# Fitting a minibinder to a Paenibacillus hydrolase

A tyrosine at the end of a strand, its broad ring tipped with a hydroxyl, marks this site on an alpha/beta fold hydrolase from an unclassified Paenibacillus. All structures and binding effects described here are computed predictions, not laboratory measurements.

Target sequence: MQLYETMVNNQGVYIHVAEVHRKLRNEQTSLVIIPGLSESAEDYIAIMEKLTPRHIVVITLRGRGRSDSPASGYTLEDHISDIDAAICHLELEQFVLMGYSRGVSYQLGYAVQNPERIQV

Starting binder, 65 residues: GIFVPIQPRPDKPLPEELKKEFREFKKFFRGFDEELSEEEMKEIEKIREELEEEKGLDVYINNVN

Predicted complex (target, then binder):
Amino acid sequence: MQLYETMVNNQGVYIHVAEVHRKLRNEQTSLVIIPGLSESAEDYIAIMEKLTPRHIVVITLRGRGRSDSPASGYTLEDHISDIDAAICHLELEQFVLMGYSRGVSYQLGYAVQNPERIQV
Amino acid sequence: GIFVPIQPRPDKPLPEELKKEFREFKKFFRGFDEELSEEEMKEIEKIREELEEEKGLDVYINNVN
């Protein structure tokens, strides 16, 4: 399994985005994951290796993991913008957005603002 | 904790393989230790209702036993 990683620039805040099976992007429904408070892409590697091949993406929000940790700017809107920047970079035609625990708050905020972007 | 997949409604059902993958995620998340407060859960339910009623999205809240 090949892990593909990049840093997405969100107005000077660099957001770590990890992908597996990138060649399946836009060939099937991708799964985009918003981790909880204390998780990052590394915590998801085991499940990614276990599943049937699917384009799976883990977005590590600001202040966590390999993403930038600015001194301020941690509002709901700031987190939503991280998600938006990452999703725009990925150029997905169809995906399911999945949040875990506190990541759900940011996920739902994104969905309220961008309902038409979420496809299966 | 909980995990929540969101998909468009109503005319595009989830692929069967993805449903199987969600069952694996449920088992996987049992190894995690992050719980939401009652206040956080109430807010999530309120937003879920908005998304389903007004935005045409299916929001499936899965409680990790």

The binder's first strand pairs through its backbone with target L97, G99 and S101, around that tyrosine, Y100. Its first helix covers a hydrophobic patch including target Y44, I47 and M98. A loop then passes target R102, and the second helix lies along target V104, L108 and V112. Each candidate is made from the best design so far, called the reference, and compared with it.

## F3->I + L36->M + L57->I

Is predicted binding tighter, looser or the same with F3->I + L36->M + L57->I? Much looser.

In the first strand, F3 rests against target M98 and Y100, whereas isoleucine only grazes M98 and G99. Loop residue 36 loses target R102, and second-strand residue 57 loses target P115. All remain hydrophobic, which suggests that shape matters too, though no change can be singled out.

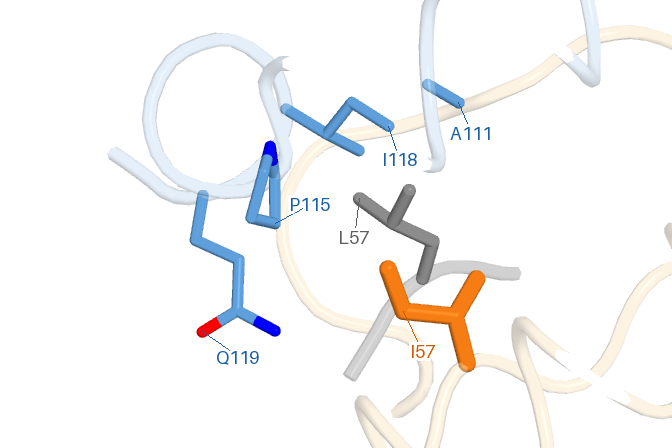
L57->I near target P115 and I118, with the old side chain gray, the new one orange and target residues blue. Throughout, dashed lines are the polar contacts of just the one model drawn; some don't hold up in repeat predictions, and the text doesn't count them.

## I2->V + L14->E + E17->D

Does I2->V + L14->E + E17->D help or harm modelled binding? It harms it greatly.

In the reference, strand residue I2 touches target V104, loop residue L14 touches target V120, and helix residue E17 skims target R54. The candidate cannot be placed reliably, so its contacts are unknown. Losing hydrophobic surface is one possible cause.

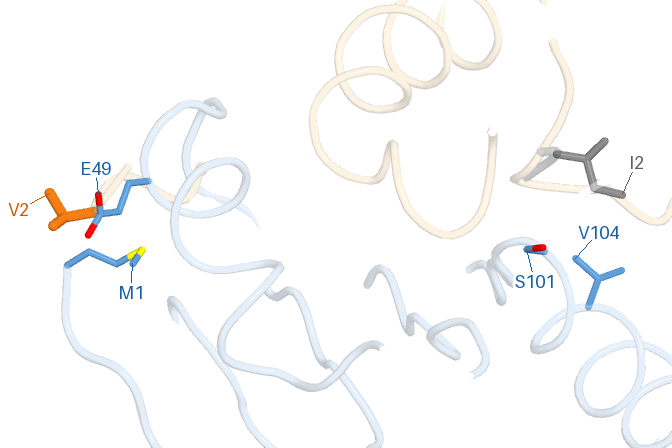
I2->V near target S101 and V104, with the candidate laid onto the reference pose.

## G1->D + L14->V + E17->D

What would you expect G1->D + L14->V + E17->D to do to binding? It is predicted to weaken it sharply.

The changes add charge where binder G1 brushes target Y100 and shorten the side chains facing target V120 and R54. No dependable pose emerges to show which matters.

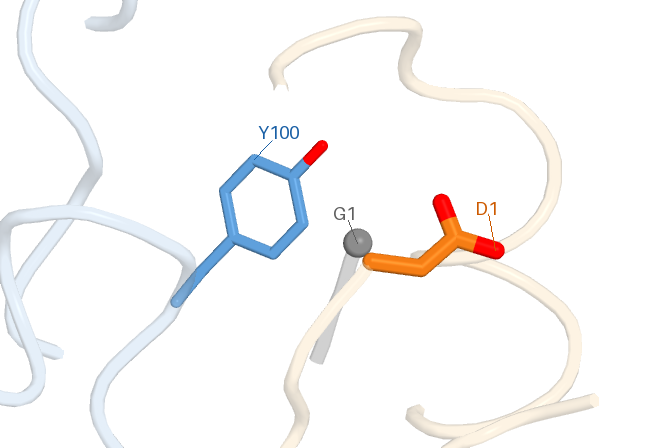
G1->D beside target Y100.

## I6->Y + F28->L + L36->T

Tighter, looser or the same: what is the prediction for I6->Y + F28->L + L36->T? Far looser.

Binder I6 sits among target Q107, L108 and I118, where tyrosine may be too bulky. The other changes remove a helix ring from target Y44 and I47 and shrink the loop side chain beside target S101 and R102. The candidate's placement is too uncertain to check these explanations.

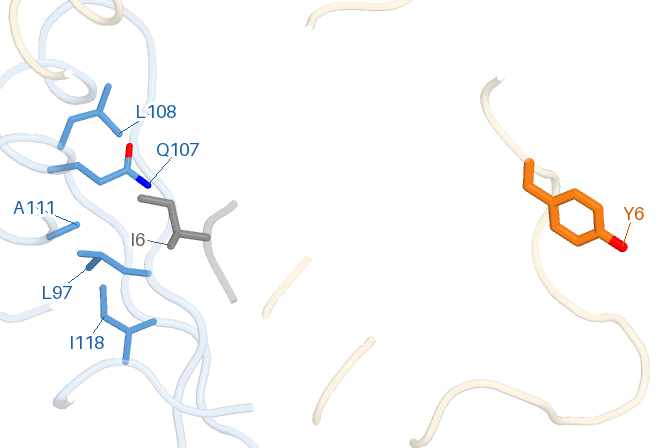
I6->Y overlaid on the reference pose, near target L97, Q107, L108 and I118.

## Q7->A

Does Q7->A help or harm computed binding? It helps.

Glutamine in the first strand leans on target V120, while alanine only skims V96, I118 and V120. Elsewhere, binder I2 gains a hydrogen bond from its backbone to target S101 and binder F22 reaches target V96, although other packing is lost, including binder F3 against target Y100. The smaller residue may let the strand settle differently. This candidate becomes the reference.

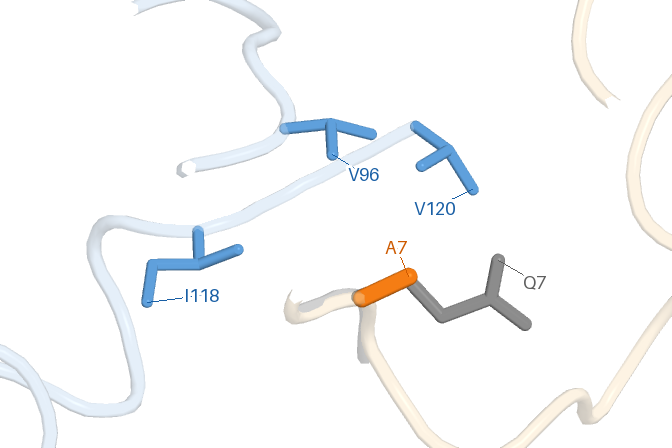
Q7->A beside target V96, I118 and V120.

## I2->Q + F29->Y + L57->Y

How would you expect I2->Q + F29->Y + L57->Y to affect binding? The prediction is a severe weakening.

In the reference, these positions meet target V104, Y44 and Y100, and P115 and I118, respectively. Each change brings a polar group to a packing site, which could be costly to bury, but there is no trustworthy pose to confirm it.

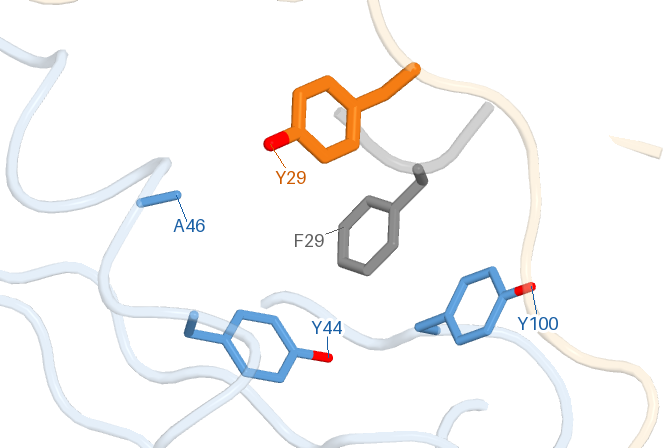
F29->Y overlaid on the reference pose, near target Y44 and Y100.

## I2->V + I6->F + F22->L

Does I2->V + I6->F + F22->L leave modelled binding tighter, looser or unchanged? Much looser.

Binder V2 no longer reaches target V104. Binder F6 finds new packing but loses the backbone hydrogen bond with target L97, suggesting that the ring disturbs strand pairing. In the first helix, L22 gives up target V96 and only grazes L31 and M98.

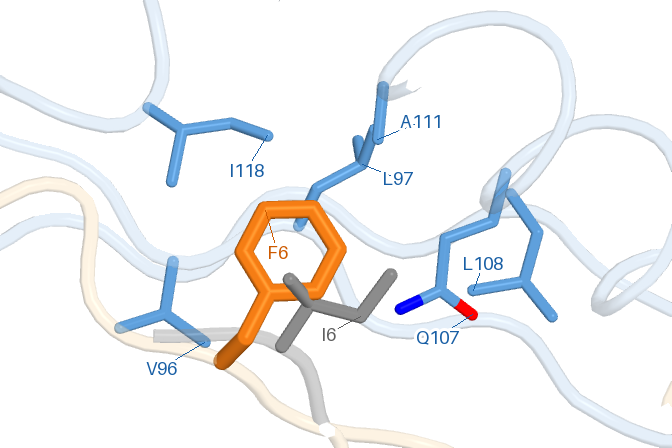
I6->F among target L97, Q107, A111 and I118.

## F32->I

Is F32->I predicted to help or harm binding? To harm it, and badly.

The new loop residue still touches target E39 and Y100, and even adds a backbone hydrogen bond to Y100. Elsewhere, binder E34 loses its backbone bond to Y100, and binder E24 its salt bridge with target K50. Local contacts do not explain so large a drop, though the flat ring may help position the loop.

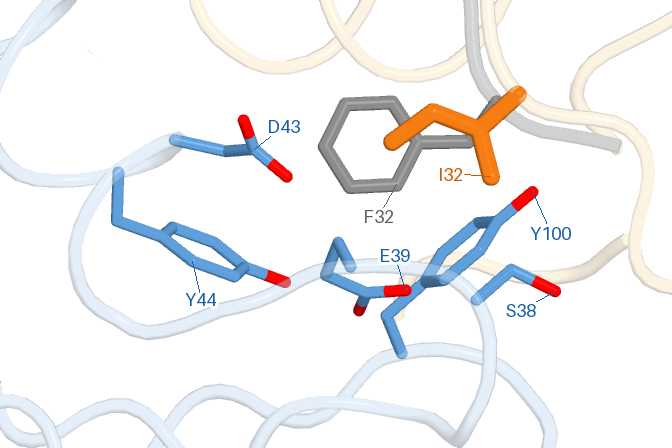
F32->I near target E39, Y44 and Y100.

## I2->V + F29->W + E35->Q

What, if anything, should I2->V + F29->W + E35->Q do to binding? It is expected to weaken it greatly.

Binder V2 again loses target V104, while loop residue Q35 keeps the backbone bond to target R102. In the first helix, W29 adds contact with target E39 and I47 and a hydrogen bond to Y100. However, binder E21 and F25 lose target L51, so the larger ring may displace the helix.

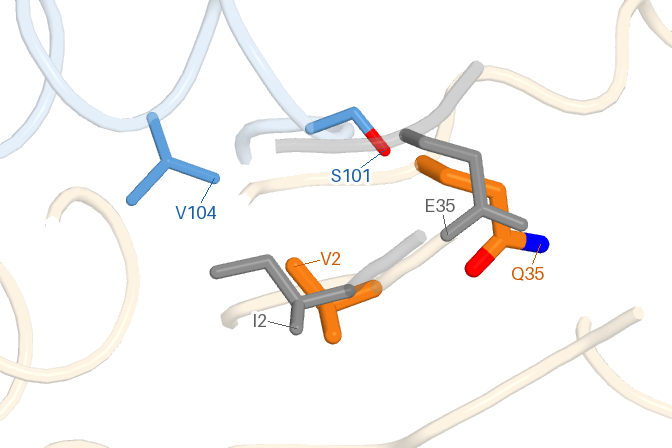
I2->V + E35->Q, shown with target S101 and V104.

## I6->V + E21->I + I47->T

What is your verdict on I6->V + E21->I + I47->T: tighter, looser or the same? Tighter, by prediction.

Binder V6 keeps its backbone bond with target L97 while shedding contact with Q107 and L108. In the first helix, I21 adds packing against target L31, and the salt bridge to target R54 passes from binder E21 to E17. Second-helix T47 still touches target L108. Better hydrophobic coverage at position 21 is plausible, but no change is isolated. All three join Q7->A in the new reference.

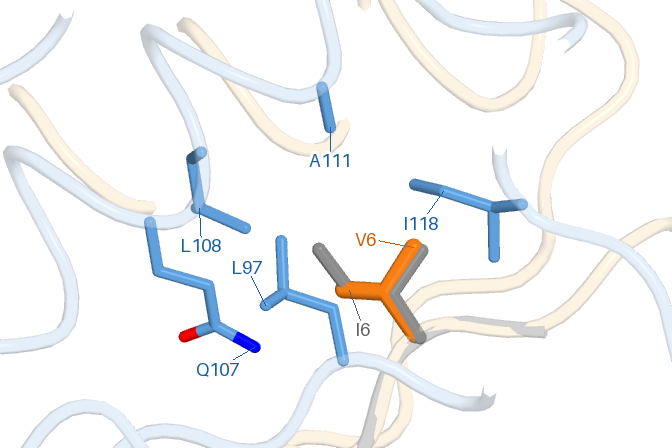
I6->V near target L97, Q107 and L108.

## K27->E + I44->V + E50->Y

Does K27->E + I44->V + E50->Y help or harm predicted binding? It harms it.

Binder position 27 has no lasting target contact in either form. In the second helix, V44 and Y50 keep target V104 and V112, respectively. Binder I21 loses target L51 and binder E35 its backbone bond to target R102, but the changed sites themselves offer no clear explanation.

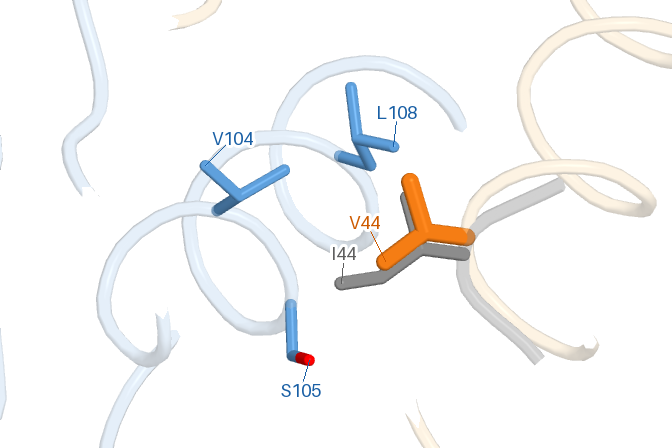
I44->V near target V104, S105 and L108.

## I2->M + F3->L + L18->E

What effect on binding would you expect from I2->M + F3->L + L18->E? A large predicted weakening.

Binder M2 and L3 retain target V104 and M98, respectively. In the first helix, E18 trades packing against target V96 for a salt bridge with R54, while binder E17 loses that bridge and binder I21 loses target L31 and L51. A charge here may pull the helix off its hydrophobic seat.

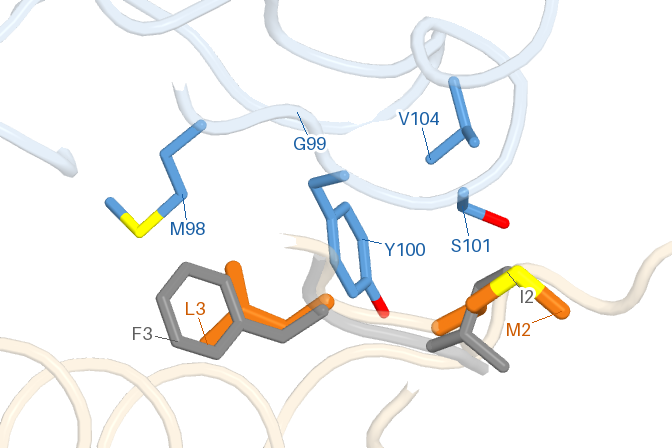
I2->M + F3->L beside target M98, Y100, S101 and V104.

## F22->R

Is computed binding tighter, looser or the same after F22->R? Far looser.

From the first helix, phenylalanine covers target V96 and M98, whereas arginine finds no stable partner on the target. That nonpolar surface probably offers nothing to compensate for burying a charge.

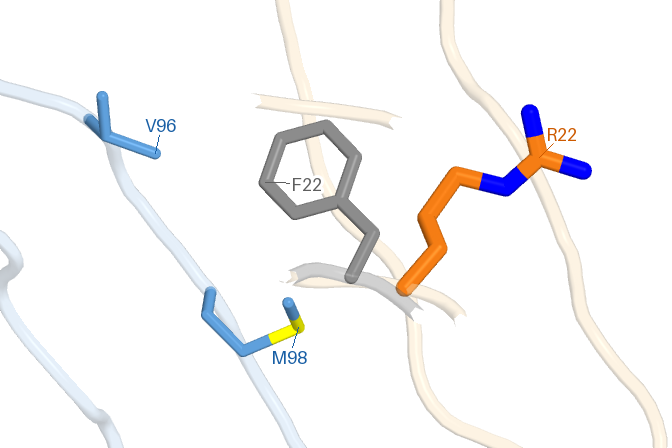
F22->R beside target V96 and M98.

## E50->Y

Plainly put, does E50->Y help or harm? It harms modelled binding.

Both side chains touch target V112 from the second helix, so the ring gains no new partner. Distant contacts shift, including loss of the salt bridge between binder E17 and target R54, but the cause is unclear.

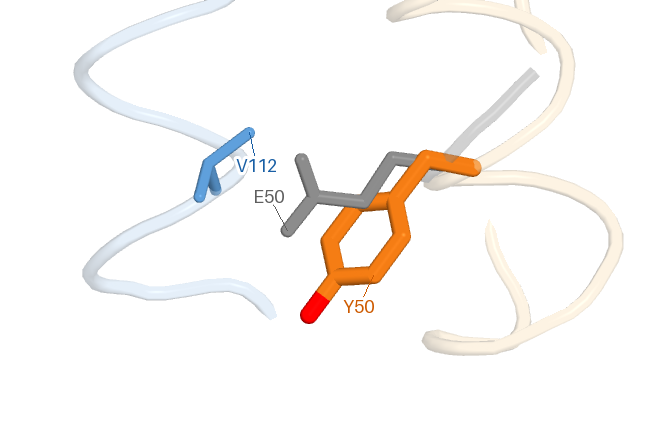
E50->Y beside target V112.

## L18->I + K55->I + V64->M

How should binding respond to L18->I + K55->I + V64->M? It is predicted to weaken markedly.

Binder residue 18 moves from target V96 and V120 to T29 and R54. Second-helix I55 keeps target P115 and adds V112, while residue 64, near the binder's end, loses its faint touch on target Y100. Isoleucine's branching may fit position 18 poorly, though the effects cannot be separated.

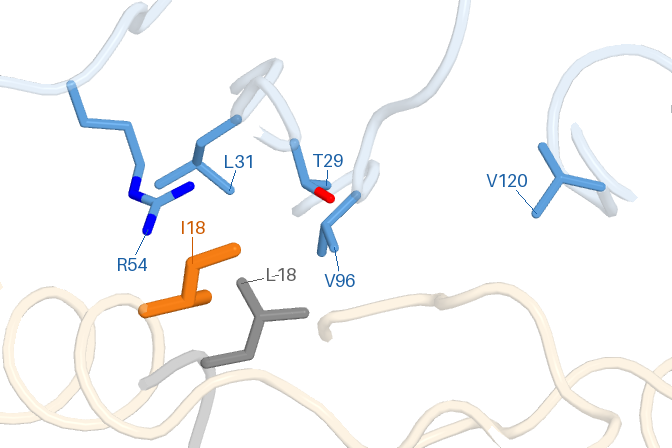
L18->I among target T29, R54, V96 and V120.

## F3->I

Tighter, looser or the same with F3->I alone? Predicted binding is looser.

Either strand residue touches target M98. In the first helix, however, binder I21, F22 and F28 lose target L31, V96 and Y44, respectively, as other contacts form. The ring may help seat that helix.

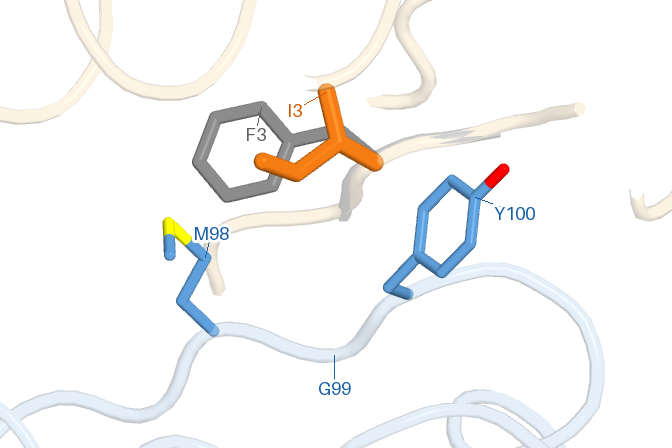
F3->I beside target M98, G99 and Y100.

## V6->A

Does V6->A help or harm computed binding? It harms it severely.

Binder V6 pairs through its backbone with target L97, but with alanine the complex has no reliable arrangement. Valine favors strand geometry more than alanine does, so it may be holding the backbone in shape for pairing.

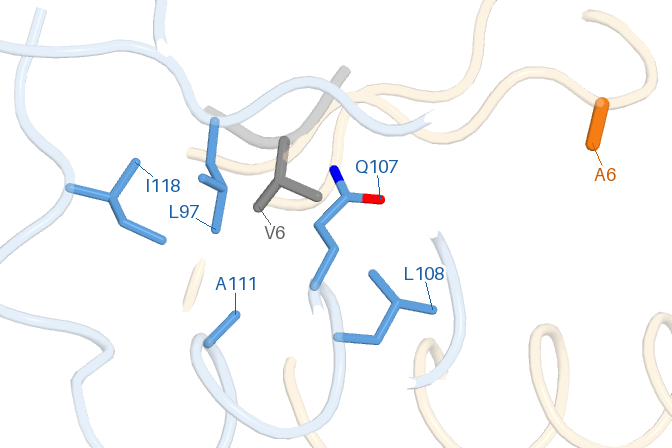
V6->A overlaid on the reference pose, near target L97, Q107 and L108.

## A7->L + F28->Y + E34->A

What would you expect A7->L + F28->Y + E34->A to do to binding? Weaken it, according to the prediction.

Binder L7 rests against target V120, and binder Y28 exchanges target Y44 for D43. Loop residue E34 nestles against target G36, L37 and Y100 through R102, hydrogen bonding to the backbones of L37 and R102. Alanine retains only a backbone bond to target S101. Losing that network plausibly contributes.

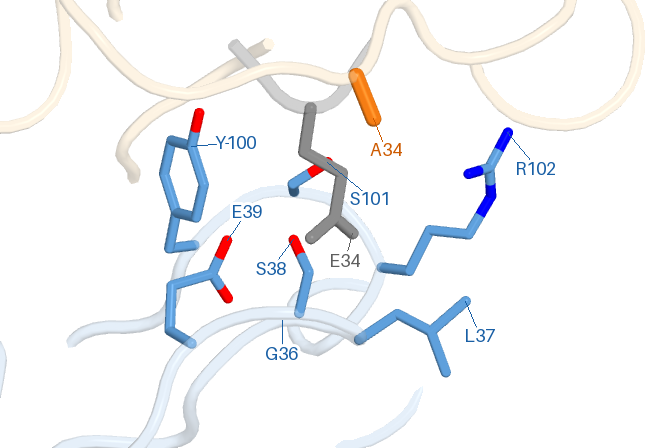
E34->A near target G36, L37, Y100, S101 and R102.

## The resulting design

The best design carries I6->V + Q7->A + E21->I + I47->T. It is predicted to bind far better than the start, and its interface is modelled with confidence.

Final sequence: GIFVPVAPRPDKPLPEELKKIFREFKKFFRGFDEELSEEEMKEIEKTREELEEEKGLDVYINNVN

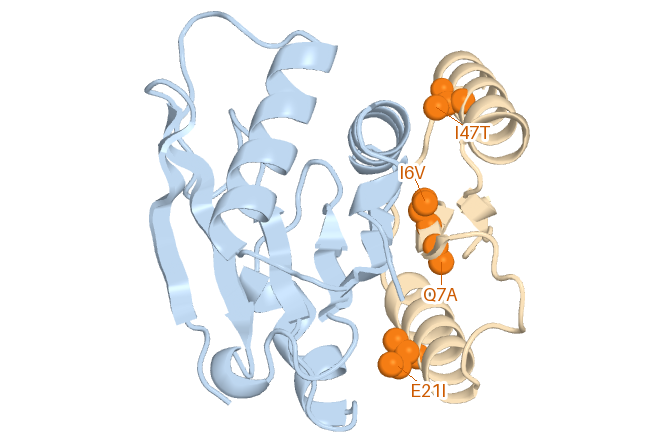
The final complex, with the target pale blue, the binder pale orange and side chains that differ from the start as orange spheres.

## What this target wants

The predictions favor a binder strand whose positions 2, 4 and 6 pair with target S101, G99 and L97. Along it, they favor isoleucine at 2 to reach target V104, phenylalanine at 3, valine or isoleucine at 6, and a small alanine at 7. Alanine at 6 fares poorly, as do the combinations placing a ring there.

On the first helix, they favor a hydrophobic face of L18, I21, F22, F25, F28 and F29, flanked by acidic E17 and E24 for target R54 and K50. The binder's loop does best with aromatic F32 against target Y100 and with E34 accepting hydrogen bonds from the target's backbone. Binder I44, T47, L51 and L57 supply mostly nonpolar cover from target V104 to I118.

The clearest things to avoid, each tested alone, are arginine at binder position 22, alanine at 6, isoleucine at 3 or 32, and tyrosine at 50. Preferences drawn from combined changes are less certain. Overall, the predictions favor preserving strand pairing and the fit of the hydrophobic face over adding bulk for extra contact.